The target is a protein annotated as containing the N-terminal domain of a type I restriction enzyme R protein. Its binding site combines strands, loops and parts of helices, and the 63-residue minibinder meets it with two helices and the loop between them. The structures described here, and every effect on binding, are computed predictions rather than measurements.

Target sequence: MNEAEFKEKLKEELQKELKDDGVKVEKDKNLIYKIVVNEKFAFEPNTPKEPKRGSYAFQTDLLIMSEDNSLPLVVIETKYGGFSTHDILTYSTKAQKHKEIYPYLRYGLVVGGESKIHNRFFTHNMGFDFAYGLNSVDDDDSIKDLAYIIKQQIKNAYLLLDVLRNKNRTKKFNTIIEIEKLNEREGDKNG

Starting binder: SREERVLREVARRLTEWFRVYTGDPNFEGVDEDEDDVENPYDVIYLQLLRRAFRQARATLRRQ

Backbone model:
């Protein structure tokens, strides 16, 4: 399985698991990170319907949006067989830029063909809100576990959006980190 | 003033942009200084409007 096949199958599985959550999962959707007013006071990009790469948009691997009004909620970047430090730094920069426009947006990394999230994620992450080692997209228990995390992230996106709709009304903000270790059989096989 | 006319036109253009973006022909946007909004798309609109206004003001100063 290659990365494109993994992404397509992951989209299908997440659509099934999220069917009752009021969202849709779209593949390869361009999301703006900037809008520019030129010297004639016109906008670039000129239309929001399908923003083009090179017109202040990045392509997302998967974009989870509200079903009724296409509100962006969660971006998932996918890799297959691992990732580099350069990947994490690049995605972190994209996440930061998107969050300048969508400050409530949640960003995740899903790695296919690999059961672990390598420590380089944790030492270089500057924008991801979650990460998951999904060895096989056919593992129903792992898909349901990932979908559960994504449901929590959708909830978090809406909580942050509500904060931003009613300015200066927040008393407490707290981030809780959940870590699950590989079981001994998985860890031993991967070395 | 010229600035007021330019900023009003920029806001009008952004509102039309958002009608296409949201698929809502009745989207109206909000004023730059609005603190409380009902439509979740107004949060995004304000982020972009404030950035657009900063750019437009900078361009006017250069002209």
């Amino acid at each position: 399985m290659n990365e494109a096949e993994f992404k397509e199958k992951l989209k299908e599985e997440l659509q099934k698991e999220l069917k009752d959550d009021g969202v849709k999962v779209e593949k390869d959707k361009n999301l703006i990170y900037k809008i520019v007013v030129n010297e004639k006071f016109a906008f670039e990009p000129n239309t929001p319907k399908e923003p083009k790469r090179g017109s202040y948009a990045f392509q997302t691997d998967l974009l989870i949006m509200s079903e009724d009004n296409s509100l962006p909620l969660v971006v998932i970047e996918t890799k297959y067989g691992g990732f580099s430090t350069h990947d994490i730094l690049t995605y972190s920069t994209k996440a930061q830029k998107h969050k300048e426009i969508y400050p409530y947006l949640r960003y995740g990394l899903v790695v296919g063909g690999e059961s672990k999230i390598h420590n380089r994620f944790f030492t270089h992450n500057m924008g991801f809100d979650f990460a998951y080692g999904l060895n096989s997209v056919d593992d129903d228990d792992s898909i349901k576990d990932l979908a559960y995390i994504i449901k929590q992230q959708i909830k978090n996106a809406y909580l942050l959006l509500d904060v931003l709709r009613n300015k200066n009304r927040t008393k407490k903000f707290n981030t809780i980190i959940e870590i699950e270790k590989l079981n001994e059989r998985e860890g031993d096989k991967n070395g | 003033s010229r600035e007021e006319r330019v900023l009003r036109e920029v806001a009008r253009r952004l509102t039309e942009w958002f009608r296409v973006y949201t698929g809502d022909p009745n989207f109206e946007g909000v004023d730059e200084d609005e603190d409380d909004v009902e439509n979740p798309y107004d949060v995004i609109y304000l982020q972009l409007l404030r950035r657009a206004f900063r750019q437009a003001r900078a361009t006017l100063r250069r002209q």

Each round makes one or more replacements in the template, the best binder so far, and is compared with it.

Round 1 makes the replacement T59→I in the binder's second helix, and by the model the variant is more likely to bind. Threonine lies against target E39 and F41, and isoleucine keeps both while also reaching V37. Trading a hydroxyl for a larger hydrocarbon group probably suits these valine and phenylalanine neighbors. The variant becomes the template.

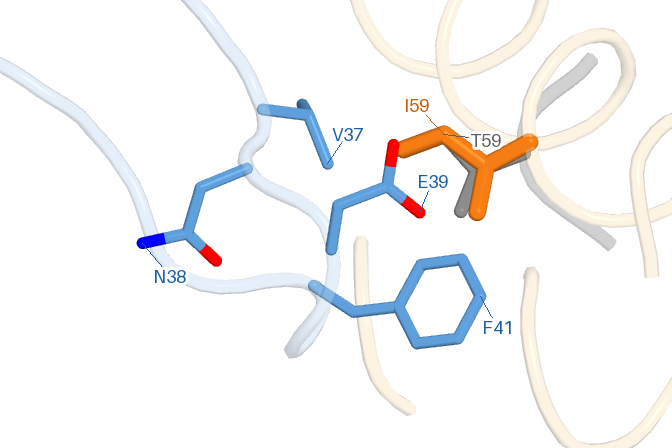
Binder T59→I near target V37, E39 and F41, with the old side chain gray, the new one orange and target residues blue. Dashes in these pictures mark polar contacts in a single prediction; the text counts only contacts that most of the models share.

Round 2 combines L14→I in the first helix with R62→E near the binder's C-terminus. Predicted binding becomes less likely, so the template stays. Either side chain at 14 touches target F43. At 62, arginine's salt bridge to target E39 disappears, and glutamate finds no steady partner. Charge repulsion could contribute, as could isoleucine's poorer fit to a helix, but the effects cannot be separated.

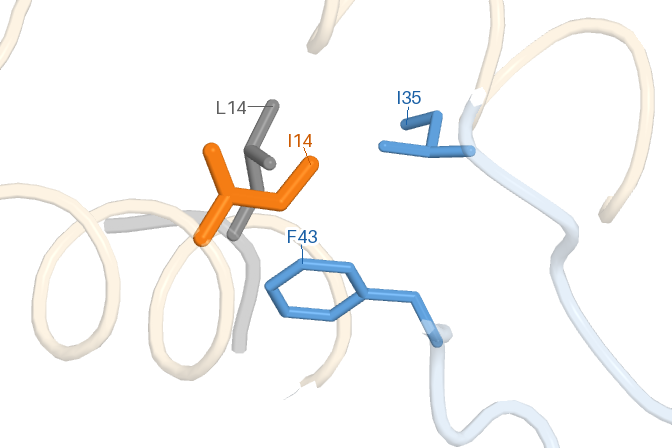
Binder L14→I beside target I35 and F43.

Round 3 tries E38→D in the connecting loop, and the modelled chance of binding is about the same. Both residues hydrogen-bond to target R165 through their backbone, which may be why shortening the side chain matters little. The template keeps E38.

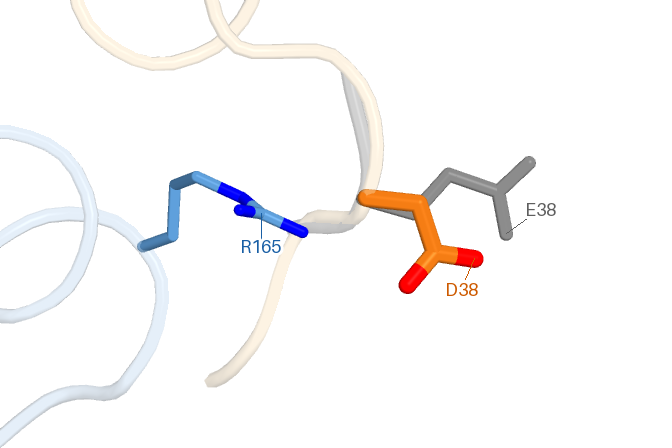
Binder E38→D beside target R165.

Round 4 pairs Y41→W, early in the second helix, with R62→P. The model rates this design more likely to bind, and both replacements enter the template. Tyrosine hydrogen-bonds to the target backbone at N69, S70 and L71 and rests on N69 and L71. Tryptophan keeps only the bond to N69 but spreads across S70, L71 and P72. Elsewhere, binder Y21 and L48 pick up target I32, and binder R51 picks up I101.

Proline gives up the salt bridge to target E39, so that bridge appears dispensable. The broader ring at 41 is a plausible source of the gain, though neither replacement is tested alone.

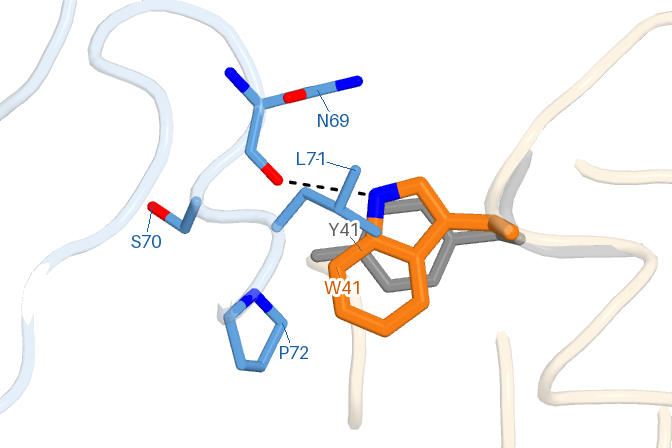
Binder Y41→W with target N69, S70, L71 and P72.

In round 5, R13→F in the first helix and Q47→E in the second leave the binder less likely to bind, by the model, and are dropped. Phenylalanine still touches target F43 but cannot make arginine's hydrogen bonds to the backbone of K40 and F41. Glutamine lies against target I101 and P103, whereas glutamate only grazes E100 and I101. Lost hydrogen bonds and a negative charge near E100 are both possible costs.

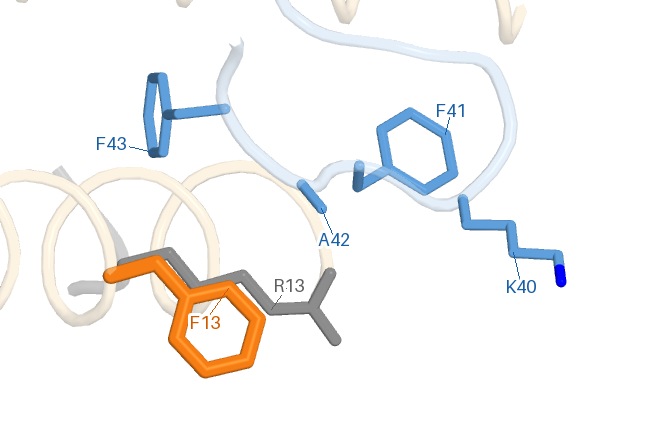
Binder R13→F with target K40, F41, A42 and F43.

Round 6 tests V43→I in the second helix, with no real change in the predicted likelihood of binding. Both side chains sit against target L161, L164 and R165. The spot seems to accommodate an extra carbon without rewarding it, and V43 stays.

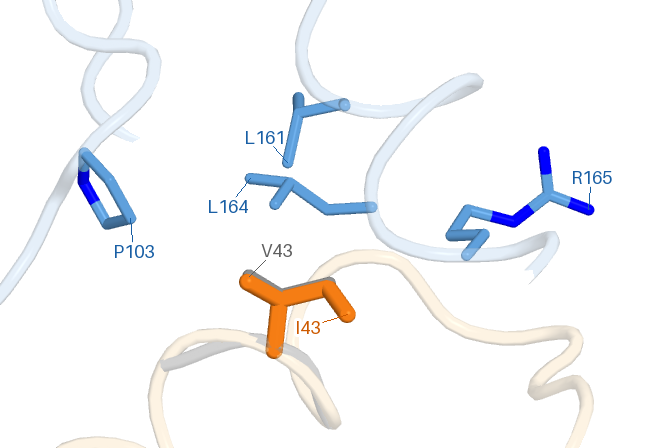
Binder V43→I among target P103, L161, L164 and R165.

Round 7 brings L14→H together with R51→Y in the second helix. The pair is computed to be less likely to bind and is set aside. Histidine still meets target F43, but puts a polar ring where leucine offers a nonpolar surface. Tyrosine preserves arginine's contact and backbone hydrogen bond with target E100 while losing I101, and binder W41 slips off S70. Either replacement could be responsible.

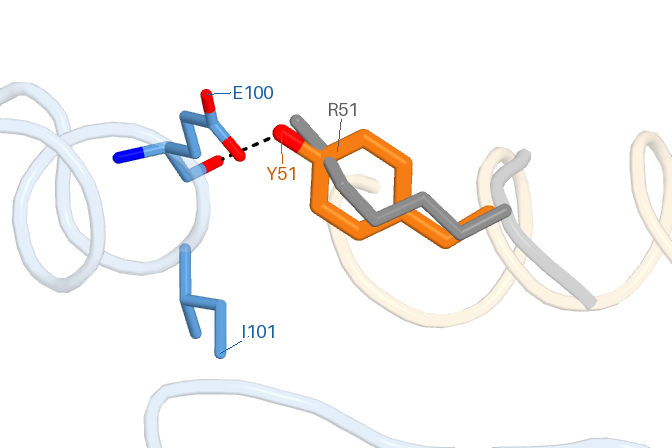
Binder R51→Y beside target E100 and I101.

Round 8 introduces V37→G in the loop and Q47→R, which lowers the modelled chance of binding. Glycine loses valine's packing on target R165 and the hydrogen bond between their backbones, though its backbone still bonds to that arginine. Nearby, binder D35 and D36 lose their links to target K167 and R169, suggesting a looser loop. Arginine at 47 bonds to the backbone of target E100 and keeps P103, but leaves I101. The template is unchanged.

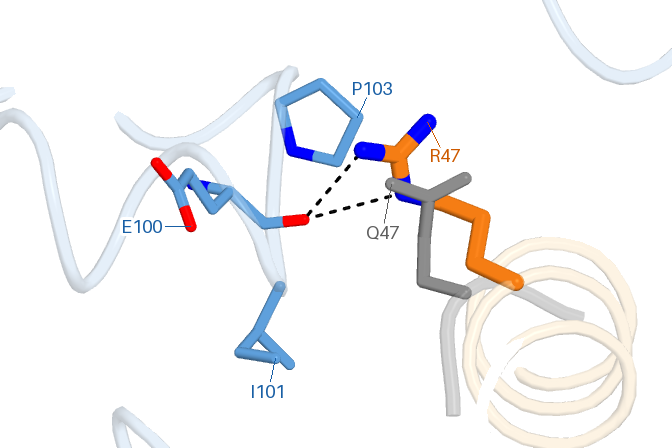
Binder Q47→R with target E100, I101 and P103.

With Q55→E in the second helix, round 9 yields a binder the model finds less likely to bind. Glutamine hydrogen-bonds to the backbone of target I35 and V37 and lies against V36 and V37. Glutamate retains only the bond to V37, and binder R51 loses its hold on target E100. An amide can both donate and accept hydrogen bonds, while a carboxylate only accepts, which probably explains the preference. Q55 is kept.

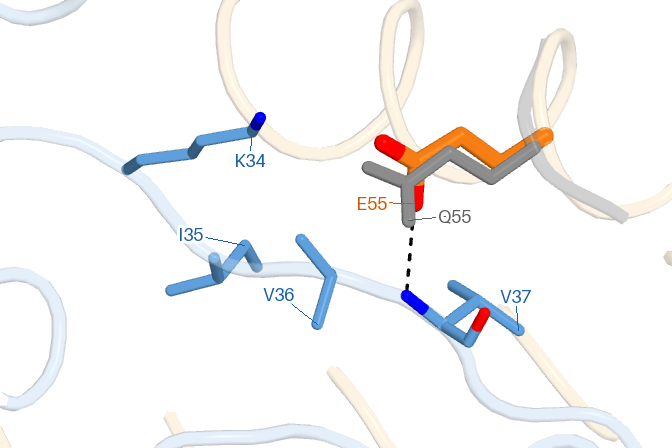
Binder Q55→E along target K34, I35, V36 and V37.

Round 10 makes I44→T and R51→P, both in the second helix, and predicted binding becomes far less likely. In the template, I44 nestles against target Y102 and Y104, while R51 engages E100 and I101. The variant cannot be placed reliably on the target, so its contacts are unknown. Threonine offers the aromatic rings less nonpolar surface and proline tends to break helices, so either could do harm. Neither is kept.

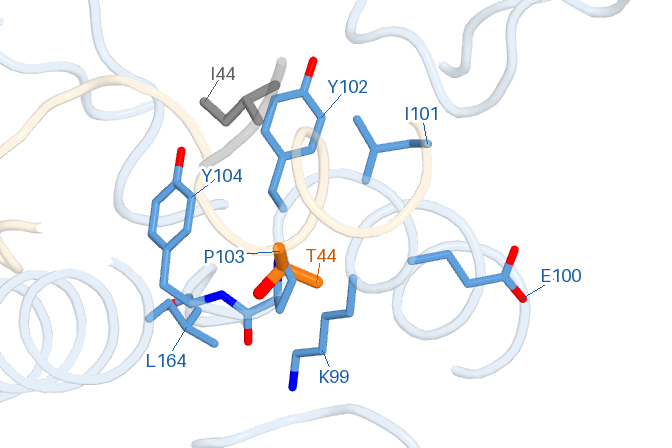
Binder I44→T, with the variant laid onto the template's pose, near target I101, Y102, P103 and Y104.

Round 11 changes only Q47→Y, and by the model the design is much less likely to bind. The local contacts do not explain this: tyrosine keeps glutamine's contacts with target I101 and P103 and adds a hydrogen bond to the backbone of E100. Farther off, binder D35 and D36 lose their bonds to target K167, and W41 loses S70. The bulky ring may shift how the binder sits. The template retains Q47.

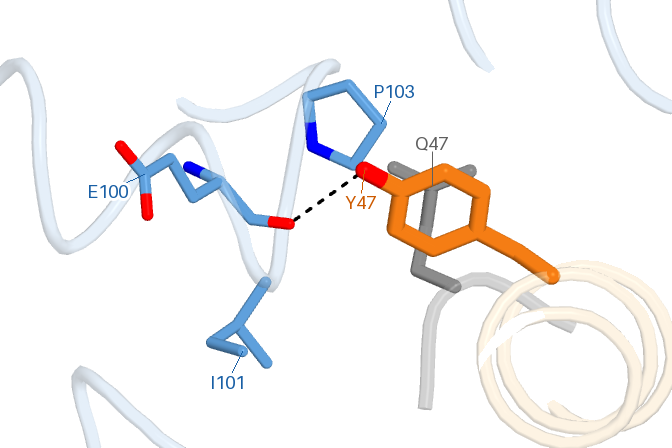
Binder Q47→Y with target E100, I101 and P103.

Round 12 couples V20→A in the first helix with V43→S. The computed chance of binding falls sharply, and both are discarded. Alanine still reaches target P48, as valine does. Serine, however, loses target L161 and only brushes L164 and R165, while binder D35 and D36 let go of K167 and R169. A small polar residue facing leucines is the likelier culprit, although V20→A may contribute.

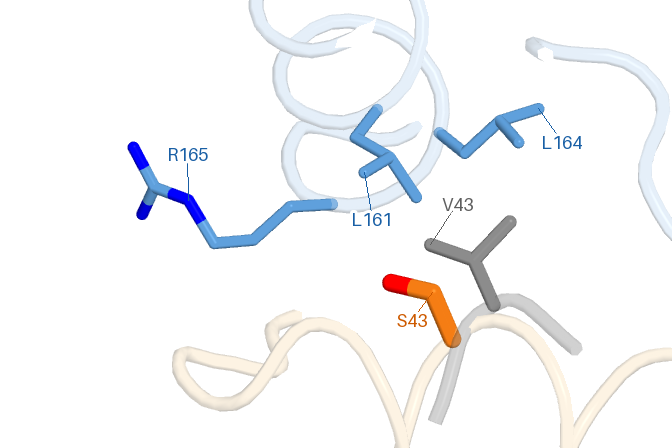
Binder V43→S near target L161, L164 and R165.

Round 13 tries V43→W with A56→I, farther along the same helix, giving a design predicted to be less likely to bind. Tryptophan keeps target L164 and R165, reaches P103 and bonds to the backbone of L164, but abandons L161. Binder I44 also loses target Y104, and the loop loses bonds to K167 and R169. Isoleucine at 56 touches target F41 just as alanine does. Crowding at either position is possible, and the template stands.

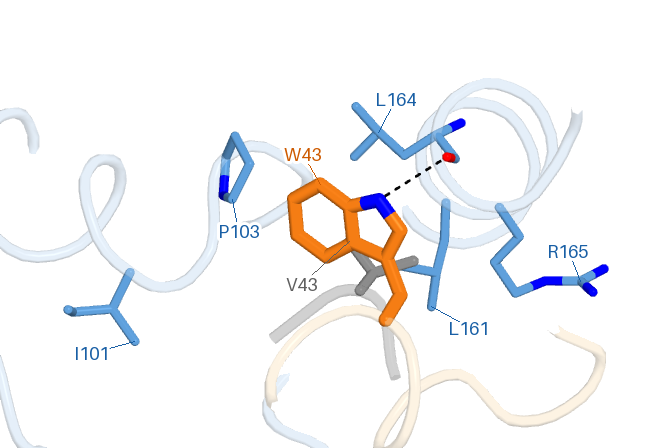
Binder V43→W among target I101, P103, L161, L164 and R165.

In round 14, V37→F and R51→I make the binder more likely to bind, by the model, and both are carried forward. Phenylalanine preserves valine's backbone hydrogen bonds and packing with target R165. Isoleucine gives up arginine's hydrogen bond to the backbone of target E100 and only skims I35 and I101. Binder D36 also loses its bond to K167, and V43 its contact with R165.

These contacts do not account for the gain. An aromatic ring may lie more favorably against arginine, or a nonpolar residue at 51 may suit the nearby isoleucines, but neither is tested separately.

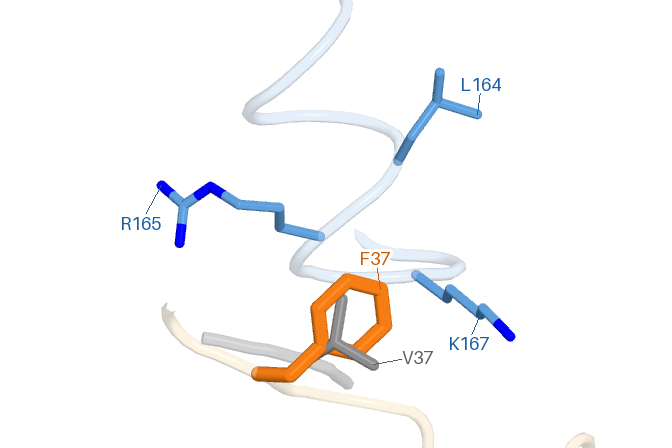
Binder V37→F with target L164, R165 and K167.

Round 15 makes the loop replacement D35→E, and the modelled likelihood of binding hardly moves. Both residues form the same backbone-to-backbone hydrogen bond with target K167, so side-chain length seems unimportant here. D35 remains.

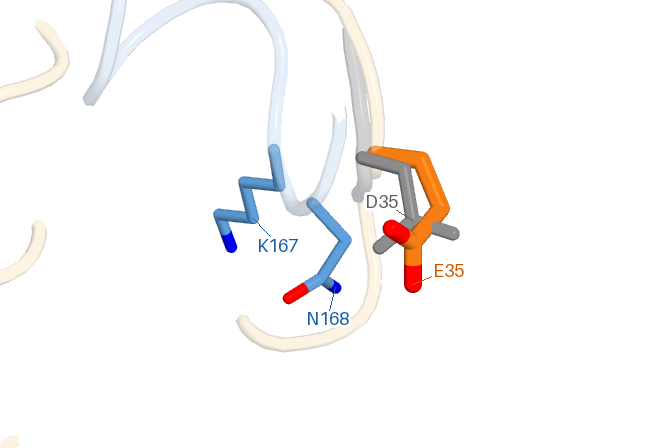
Binder D35→E beside target K167 and N168.

Round 16 joins Y21→L, at the end of the first helix, with G23→W in the loop. The model judges the result less likely to bind, and it is not adopted. Leucine keeps target P48 but loses tyrosine's contact with I32 and its hydrogen bond to Y102. Tryptophan settles against target K49, which glycine scarcely reaches, while binder P40, W41 and L48 lose contact with target R165, S70 and I32, respectively. The new contact apparently fails to offset the losses.

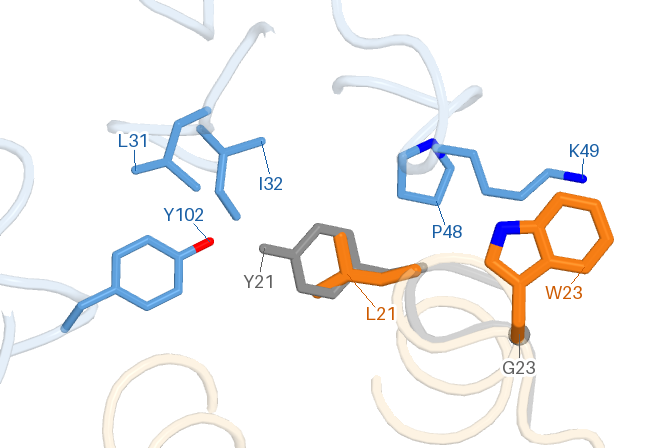
Binder Y21→L and G23→W with target I32, P48, K49 and Y102.

The best design is the one from round 14, carrying V37→F, Y41→W, R51→I, T59→I and R62→P. By the model, it is far more likely to bind than the starting binder, and its interface is predicted with confidence.

Final binder: SREERVLREVARRLTEWFRVYTGDPNFEGVDEDEDDFENPWDVIYLQLLRIAFRQARAILRPQ

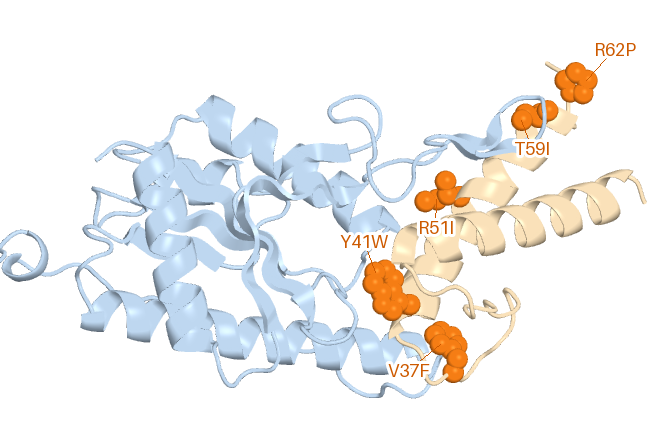
The final complex, with the target pale blue, the binder pale orange and side chains that differ from the start as orange spheres.

For this target, the predictions favor nonpolar cover for the strand residues V37, F41 and F43, supplied by binder V6, V10, L14, W17, A52, A56, I59 and L60. Of these, only isoleucine at 59 is shown to help on its own. They also favor a modest aliphatic side chain at binder 43 against target L161 and L164, and a hydrophobic one at 44 against Y102 and Y104. The best design places aromatic rings at 21, by target I32 and Y102, at 37, by R165, and at 41, over the N69 to P72 loop, though all were varied only alongside other replacements.

Among the binder's polar residues, the predictions favor keeping glutamine at 47 and 55, and probably arginine at 13, all of which hydrogen-bond to the target's backbone. Loop positions 35 and 38 bond through their own backbone and accept either acidic residue, while the arginines at 51 and 62 can be spared. The clearest things to avoid are tyrosine at 47 and glutamate at 55. Evidence from paired replacements also argues against serine or tryptophan at 43, glycine at 37 and proline in the middle of the second helix.